The target was a DUF4142 domain-containing protein from the bacterial phylum Pseudomonadota. Its site lay mostly along a helix rich in methionine, alanine and other nonpolar residues, with lysines along the way and a basic patch on a neighbouring helix.

Target sequence: MATTTAMPITRQSIAAPHSRRPEMGEIKNTMKEALDTVAGMAGKMSAAATTSADSFVESAAIGDIYERTAAQIAMERASNFEVKAFAAKMLADHTTSTHQLEAGLEMNETRGVAAPPMEPDARRTRMLDHLAQAPEESLDATYLDQQVLAHEETATLMRNYARSGDNPQLVSFAEGTLPVVERHLAAAKDLRARI

The starting design, an 88-residue minibinder: DELAEEIDEFIDEVADAALETLEAVGEALENGDESVTVSVTLSLRGRTPDLTFHIDTASPWEQFYEAMYYLEDLGLEMIEEVLEEEDQ

Backbone model:
């Protein structure tokens, strides 16, 4: 099909070759989000099998590192004010969760539990790279889609450890954290549906 | 347009390959297997790489993520190559 008479010269002859870059970025973002979805499924499988204190602490700490970092990216780059406000709440609440986990690890009941990692793992690093690379038009949705995946995984982690975990103090942490994670998840889903 | 549809289908194909690999890992863990080998083929505009992933169930998640991100990187490269050829 020819595009013979449809394009005025002022619209097309001056056009920079920018169509490739914005479309390339959005196409790439679609692939990255699809893979983040599969990664989230794997993360939930791993979380559902987590019963040792060392593995629980590692997963919980890395999840919080991801959440705090993702929130900072969204607070800076999100265009929707409600998304920025959600991100600010995520930064605050996951900072609180980090401190609560650290406090729990100072107790006699957690003596011998490995120290939490200080850096994200490879998967969370890739998720953060995906978010940082998201085009402006896609960032709000990408962040919230990641938030749904991450909170589903964390809810699974907290629920499973609360049920079957091997350290009573960390079970108490999981029990206390689960309702907060569930509220975050519901809020993320609601906001995603409205944007 | 035909290229956009082909790319959309290819993205689905990459995601399906990753999901197929994940399902194989899950099955191997459930069965108590020591490892699993997954073969996948991707296809876009005449380029058809065959991929084989070997995953030890002693550390399955790290190896699964490595395989999945290899698929992602290859898939993005293939898309970029096709889009650059269309612009030329």
């Amino acid at each position: 099909m020819a595009t013979t008479t449809a394009m005025p010269i002022t619209r097309q002859s001056i056009a920079a070759p920018h169509s490739r870059r914005p479309e390339m970025g959005e196409i790439k973002n679609t692939m990255k989000e699809a893979l983040d979805t599969v990664a989230g499924m794997a993360g939930k499988m791993s979380a559902a099998a987590t019963t040792s204190a060392d593995s629980f602490v590692e997963s919980a700490a890395i999840g919080d590192i991801y959440e705090r970092t993702a929130a900072q990216i969204a607070m800076e780059r999100a265009s929707n004010f409600e998304v920025k406000a959600f991100a600010a709440k995520m930064l605050a609440d996951h900072t609180t969760s980090t401190h609560q986990l650290e406090a729990g690890l100072e107790m006699n009941e957690t003596r011998g539990v490995a120290a939490p990692p200080m850096e994200p793992d490879a998967r969370r690093t890739r998720m953060l790279d995906h978010l940082a690379q998201a085009p402006e038009e896609s960032l709000d949705a990408t962040y919230l889609d990641q938030q749904v995946l991450a909170h589903e995984e964390t809810a699974t982690l907290m629920r499973n450890y609360a049920r079957s975990g091997d350290n009573p103090q960390l079970v108490s942490f999981a029990e206390g954290t689960l309702p907060v994670v569930e509220r975050h998840l519901a809020a993320a889903k609601d906001l995603r549906a409205r944007i | 347009d035909e290229l956009a549809e082909e790319i959309d289908e290819f993205i689905d194909e990459v995601a399906d390959a990753a999901l197929e690999t994940l399902e194989a890992v899950g099955e191997a863990l459930e069965n108590g297997d020591e490892s699993v080998t997954v073969s996948v083929t991707l296809s876009l505009r005449g380029r058809t790489p065959d991929l084989t992933f070997h995953i030890d169930t002693a550390s399955p998640w790290e190896q699964f993520y490595e395989a999945m991100y290899y698929l992602e990187d290859l898939g993005l490269e293939m898309i970029e190559e096709v889009l650059e050829e269309e612009d030329q």

All structures and binding changes described here were computed, and none was measured.

The starting binder faced the target with two helices. The first offered nonpolar side chains, while the second supplied a mix of aromatic, aliphatic and acidic ones. Each round made one substitution in the working design, meaning the best design up to that point, and was judged against it.

Round 1 made H54T, and the ranking stayed about level. Position 54 sat on the binder's second strand, where neither histidine nor threonine made lasting contact with the target. With nothing gained, His54 stayed.

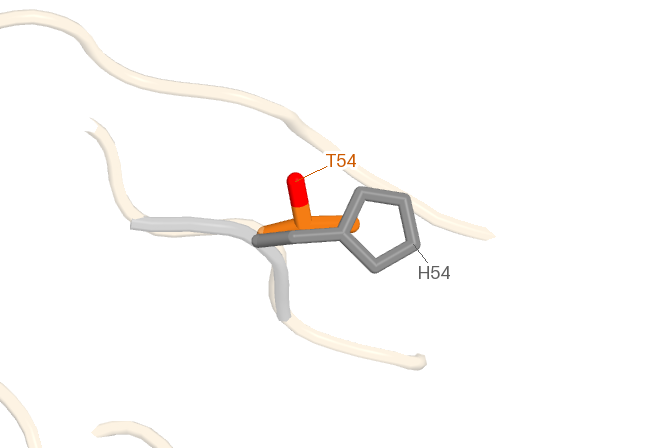
H54T, with the old side chain in gray and the new one in orange; target residues, blue in these close-ups, are too distant to appear here. Throughout, dashed lines are the polar contacts of just the one model drawn; the discussion ignores those that don't recur across predictions.

In round 2, L76I was predicted to be harmless. On the binder's second helix, Leu76 rested against the target's Lys28, Met31 and Lys32, and isoleucine reached the same residues. This spot apparently accepted either shape of nonpolar side chain. The working design kept leucine.

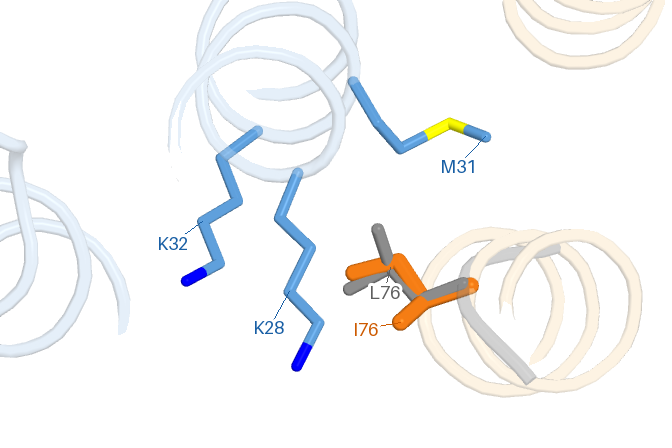
L76I beside the target's Lys28, Met31 and Lys32.

Y65F, in round 3, made little difference to the ranking. Tyr65, on the binder's second helix, lay against the target's Ala39, Ala42 and Arg123, and formed hydrogen bonds to Arg123 and the backbone of Gly43. Phenylalanine, which lacks the hydroxyl, gave up those bonds but preserved the packing, suggesting that the ring mattered most. Tyr65 was retained.

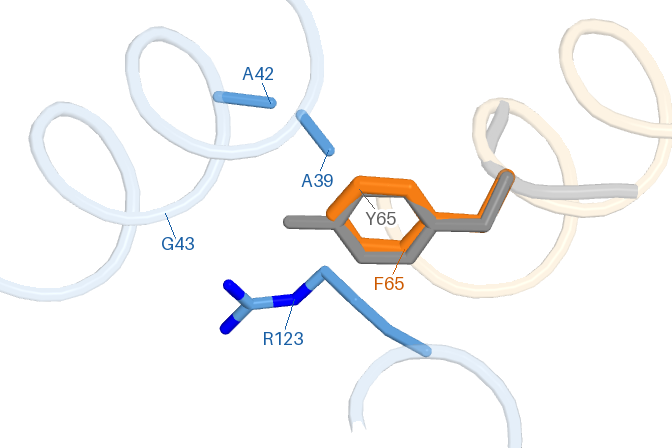
Y65F with the target's Ala39, Ala42, Gly43 and Arg123.

Round 4 brought Y69N, a large predicted loss. The binder's Tyr69, a helical turn further along, had leaned on the target's Arg123 and Arg126. An aromatic ring offers arginine a broad surface that the small, polar asparagine cannot match, which may explain the drop. The variant could not be placed reliably on the target, however, so its contacts were unknown. It was discarded.

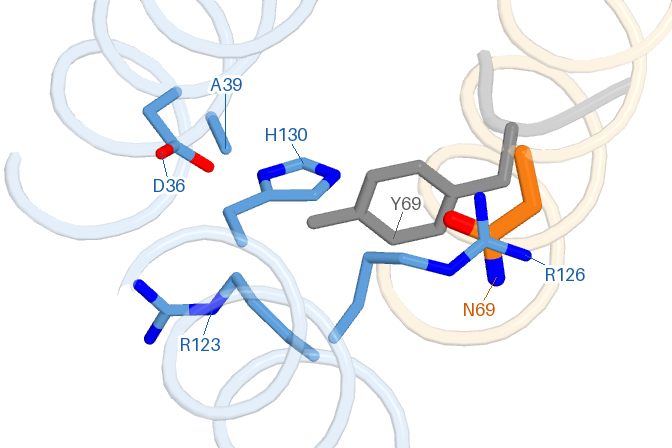
Y69N laid onto the earlier design's pose, with the target's Asp36, Ala39, Arg123, Arg126 and His130.

The substitution in round 5, E84Y, ranked about the same as the working design. Position 84 lay near the end of the binder's second helix, and neither glutamate nor the bulkier tyrosine engaged the target consistently. The change was not kept.

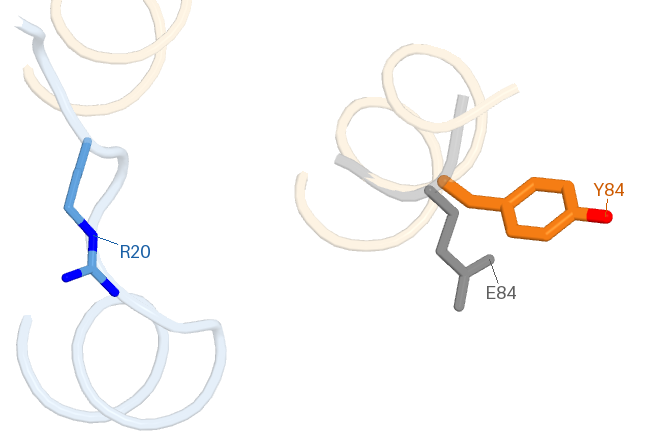
E84Y, shown with the target's Arg20.

Round 6 tried E84D at the same position, with no clear predicted gain or loss. Aspartate carried the negative charge on a shorter side chain and, like glutamate, found no stable partner on the target. The position seemed to contribute little, and Glu84 remained.

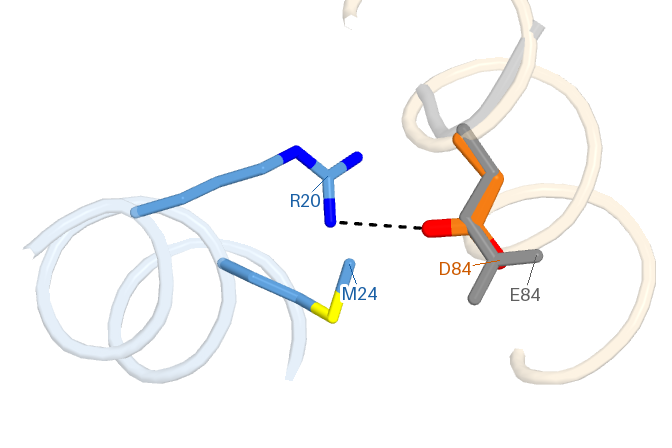
E84D, shown with the target's Arg20 and Met24.

With E80M in round 7, the design was predicted to bind more weakly. Glu80, on the binder's second helix, had touched the target's Met24 and formed a salt bridge with Lys28. The uncharged methionine held on to neither, and the binder shifted on the target. Its Glu72 also lost a hydrogen bond to the target's His130, and its Leu83 came away from Met24. The charge pair may have helped hold the helix in register, and Glu80 stayed in place.

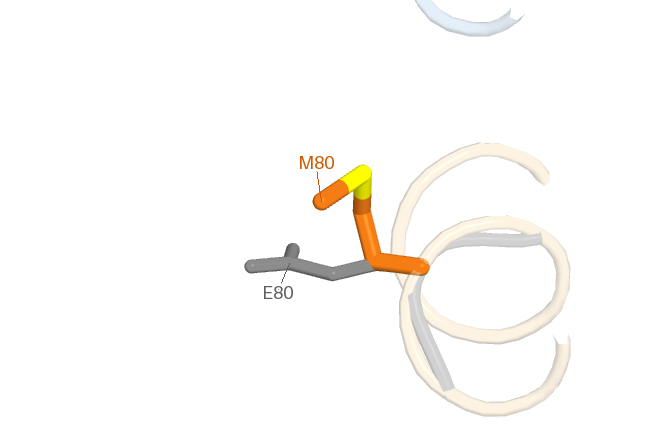
E80M, with the old binder laid onto the new pose and no target residue near enough to draw.

In round 8, Y65I ranked worse. Isoleucine still touched the target's Arg123, but it lost the tyrosine's hydrogen bonds and its packing against Ala39 and Ala42. A new contact between the binder's Leu19 and the target's Val38 did not make up the difference. Since phenylalanine had shed the same hydrogen bonds at no evident cost, the missing ring was the likelier cause. The working design kept Tyr65.

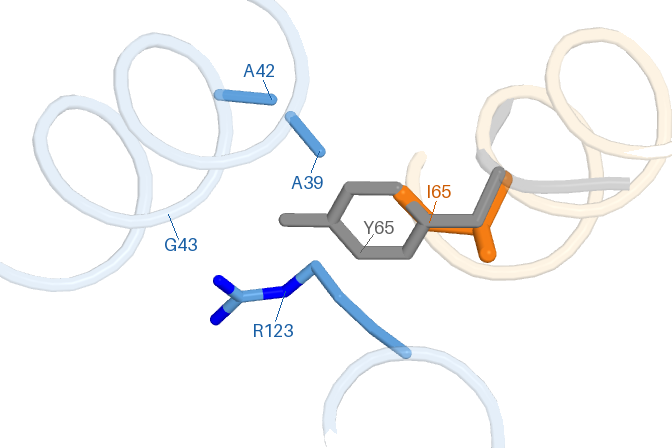
Y65I with the target's Ala39, Ala42, Gly43 and Arg123.

D87E, in round 9, was expected neither to help nor to hurt. At the tip of the binder's second helix, Asp87 lay against the target's Arg20 and formed a salt bridge with it, whereas the longer glutamate made no persistent contact. That peripheral pairing was probably worth little. Aspartate was retained.

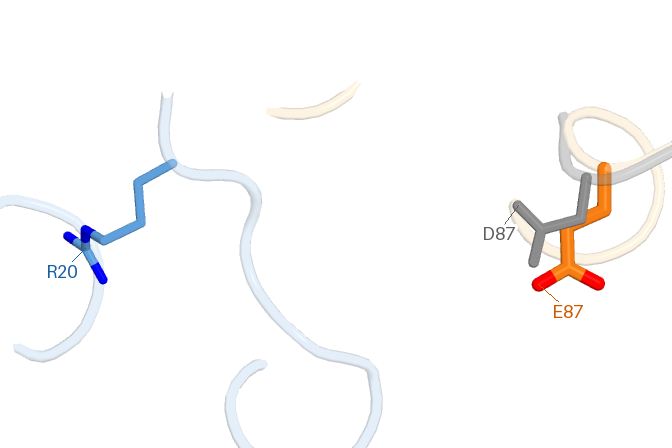
D87E and the target's Arg20.

Round 10 introduced G75I, which was predicted to be harmful. Gly75, in the binder's second helix, only grazed the target's Met31, and isoleucine packed against it. Elsewhere, the binder's Leu22 picked up the target's Val38, while the binder's Met68 lost touch with the target's Ala39. The added bulk may have disturbed how the helices settled together, so the new contact need not have meant a better fit. Glycine stayed.

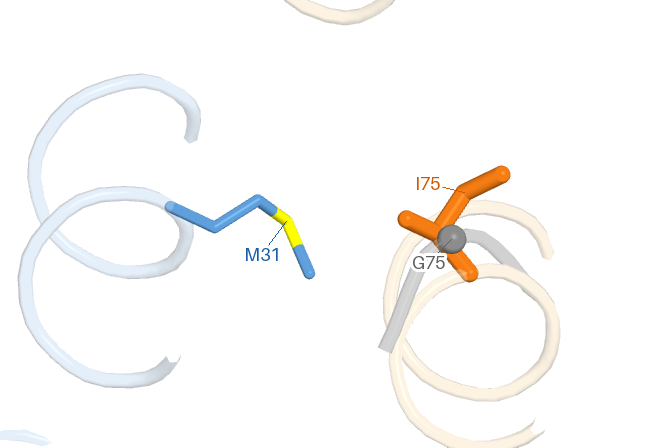
G75I next to the target's Met31.

L22I came out as a predicted loss in round 11. From the binder's first helix, Leu22 reached the target's Met41, Ala42 and Met45, and isoleucine traded Met41 for Val38. The binder's Val14 gained contact with the target's Leu35, but the binder's Trp61 parted from the target's Ser46. Isoleucine branches closer to the backbone than leucine, and that shape seemed to suit this patch less well. The substitution was dropped.

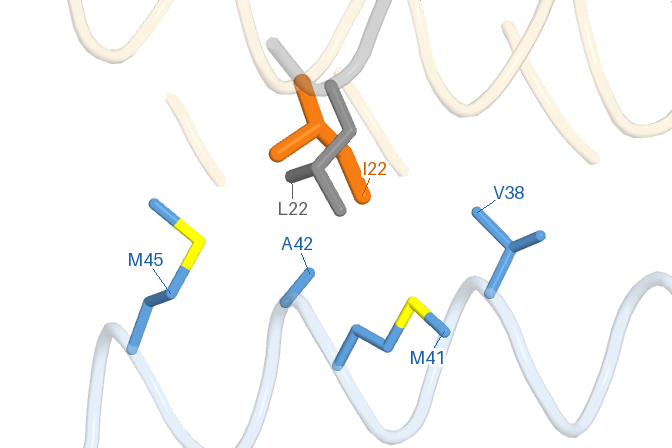
L22I among the target's Val38, Met41, Ala42 and Met45.

Round 12 made L83I, and the design ranked better. Late in the binder's second helix, both leucine and isoleucine rested on the target's Met24, so the contacts did not explain the gain. Ile83 became part of the working design.

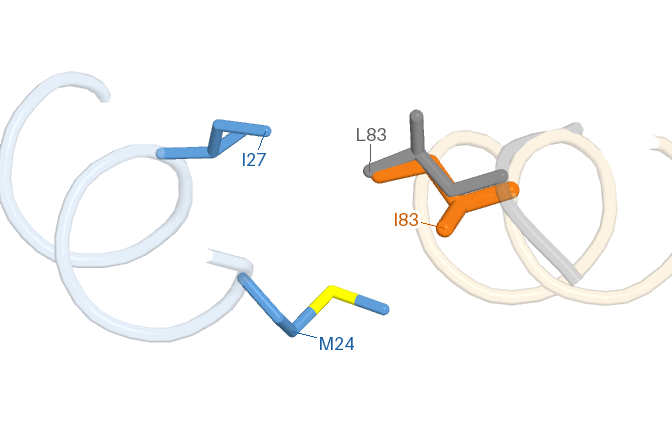
L83I with the target's Met24 and Ile27.

In round 13, M68A produced a large predicted gain. Met68, on the binder's second helix, had pressed against the target's Leu35, Val38 and Ala39, whereas alanine merely brushed Leu35. New contacts appeared elsewhere: the binder's Ile7 met the target's Ile27, and the binder's Glu72 met the target's Lys32. One plausible reading is that methionine had crowded the middle of the interface, and that a small, helix-friendly residue let the surrounding side chains settle in. Ala68 was carried forward with Ile83.

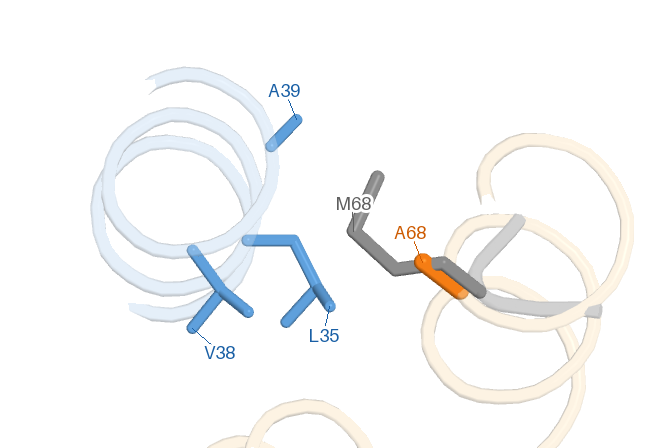
M68A opposite the target's Leu35, Val38 and Ala39.

W61V, in round 14, ranked far worse. Near the start of the binder's second helix, Trp61 had covered the target's Ala42, Met45 and Ser46. Valine scarcely reached Ser46, and the binder moved from its earlier placement. A short, branched side chain apparently could not replace the broad ring as a support for this end of the interface, and it was not adopted.

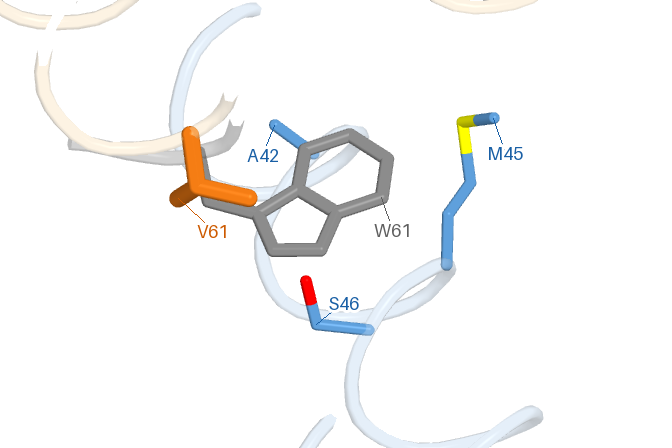
W61V with the target's Ala42, Met45 and Ser46.

Round 15 tried E72S, which was expected to hurt. From the middle of the binder's second helix, Glu72 lay along the target's Lys32 and Leu35, formed a salt bridge with Arg126 and hydrogen-bonded to His130. Serine kept only the Leu35 contact. The binder's Ala18 and Ile83 also lost their packing against the target's Val38 and Met24, respectively, and the binder's Glu80 lost its salt bridge to the target's Lys28. Glutamate's length and charge probably let it link the target's nonpolar helix with the basic patch. Glu72 remained.

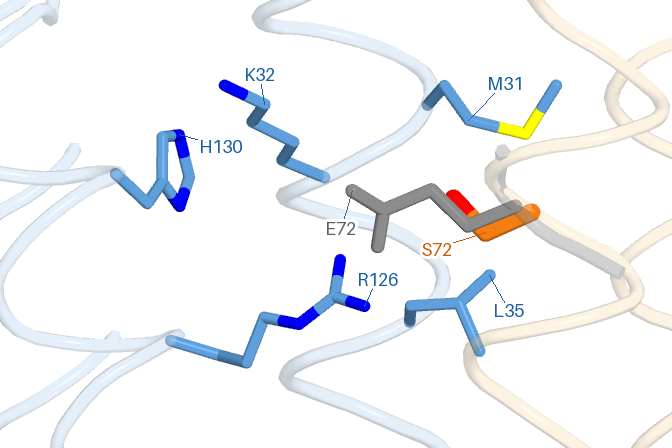
E72S with the target's Met31, Lys32, Leu35, Arg126 and His130.

With W61Y in round 16, the design was predicted to bind more tightly. Tyrosine covered the target's Ala42, Met45 and Ser46, just as tryptophan had. Together with the valine result, this suggested that the position called for an aromatic ring, although the contacts did not reveal why the smaller ring did better. Tyr61 was kept.

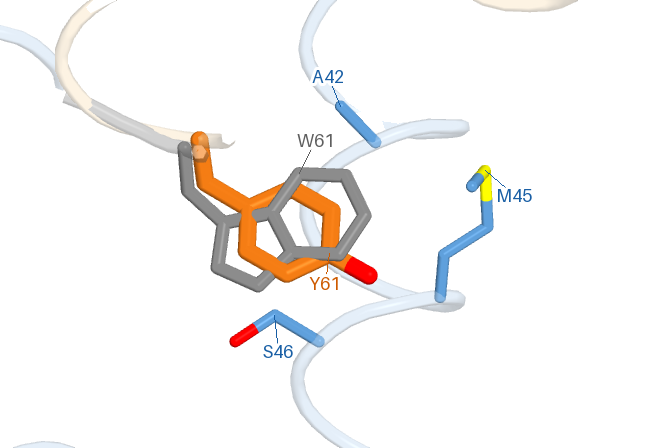
W61Y with the target's Ala42, Met45 and Ser46.

The best design overall carried W61Y/M68A/L83I. It ranked far better than the starting design, and its interface was predicted with confidence.

Final sequence: DELAEEIDEFIDEVADAALETLEAVGEALENGDESVTVSVTLSLRGRTPDLTFHIDTASPYEQFYEAAYYLEDLGLEMIEEVIEEEDQ

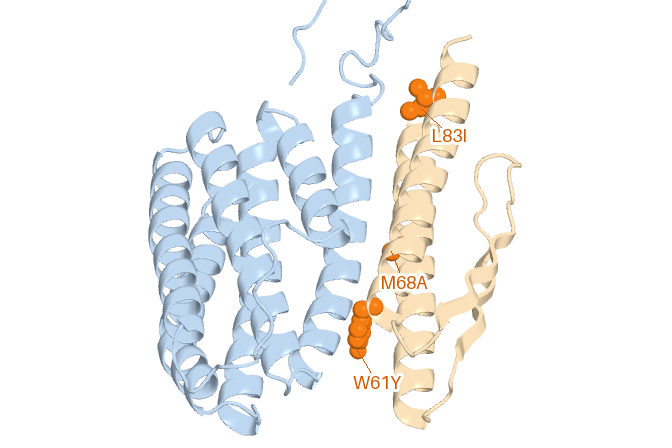
The whole final complex, with the target in pale blue, the binder in pale orange and the W61Y/M68A/L83I side chains as orange spheres.

For this target, the predictions favored a binder that laid a nonpolar face along the methionine-rich helix and met the nearby basic residues with rings and acids. On the binder's second helix, that meant aromatic side chains at 61, 65 and 69: preferably tyrosine at 61, tyrosine or phenylalanine at 65, and tyrosine at 69 against the target's arginines. It also meant glutamate at 72, facing the target's Arg126 and His130, and at 80, facing its Lys28. Among the binder's aliphatic positions, leucine was preferred at 22 and isoleucine at 83, while either served at 76.

In the middle of the interface the predictions favored small side chains, with alanine at binder position 68 and glycine at 75, and they were indifferent to the substitutions tried at 54, 84 and 87. They argued against adding bulk to that middle stretch, removing the aromatic rings, or giving up the glutamates at 72 and 80.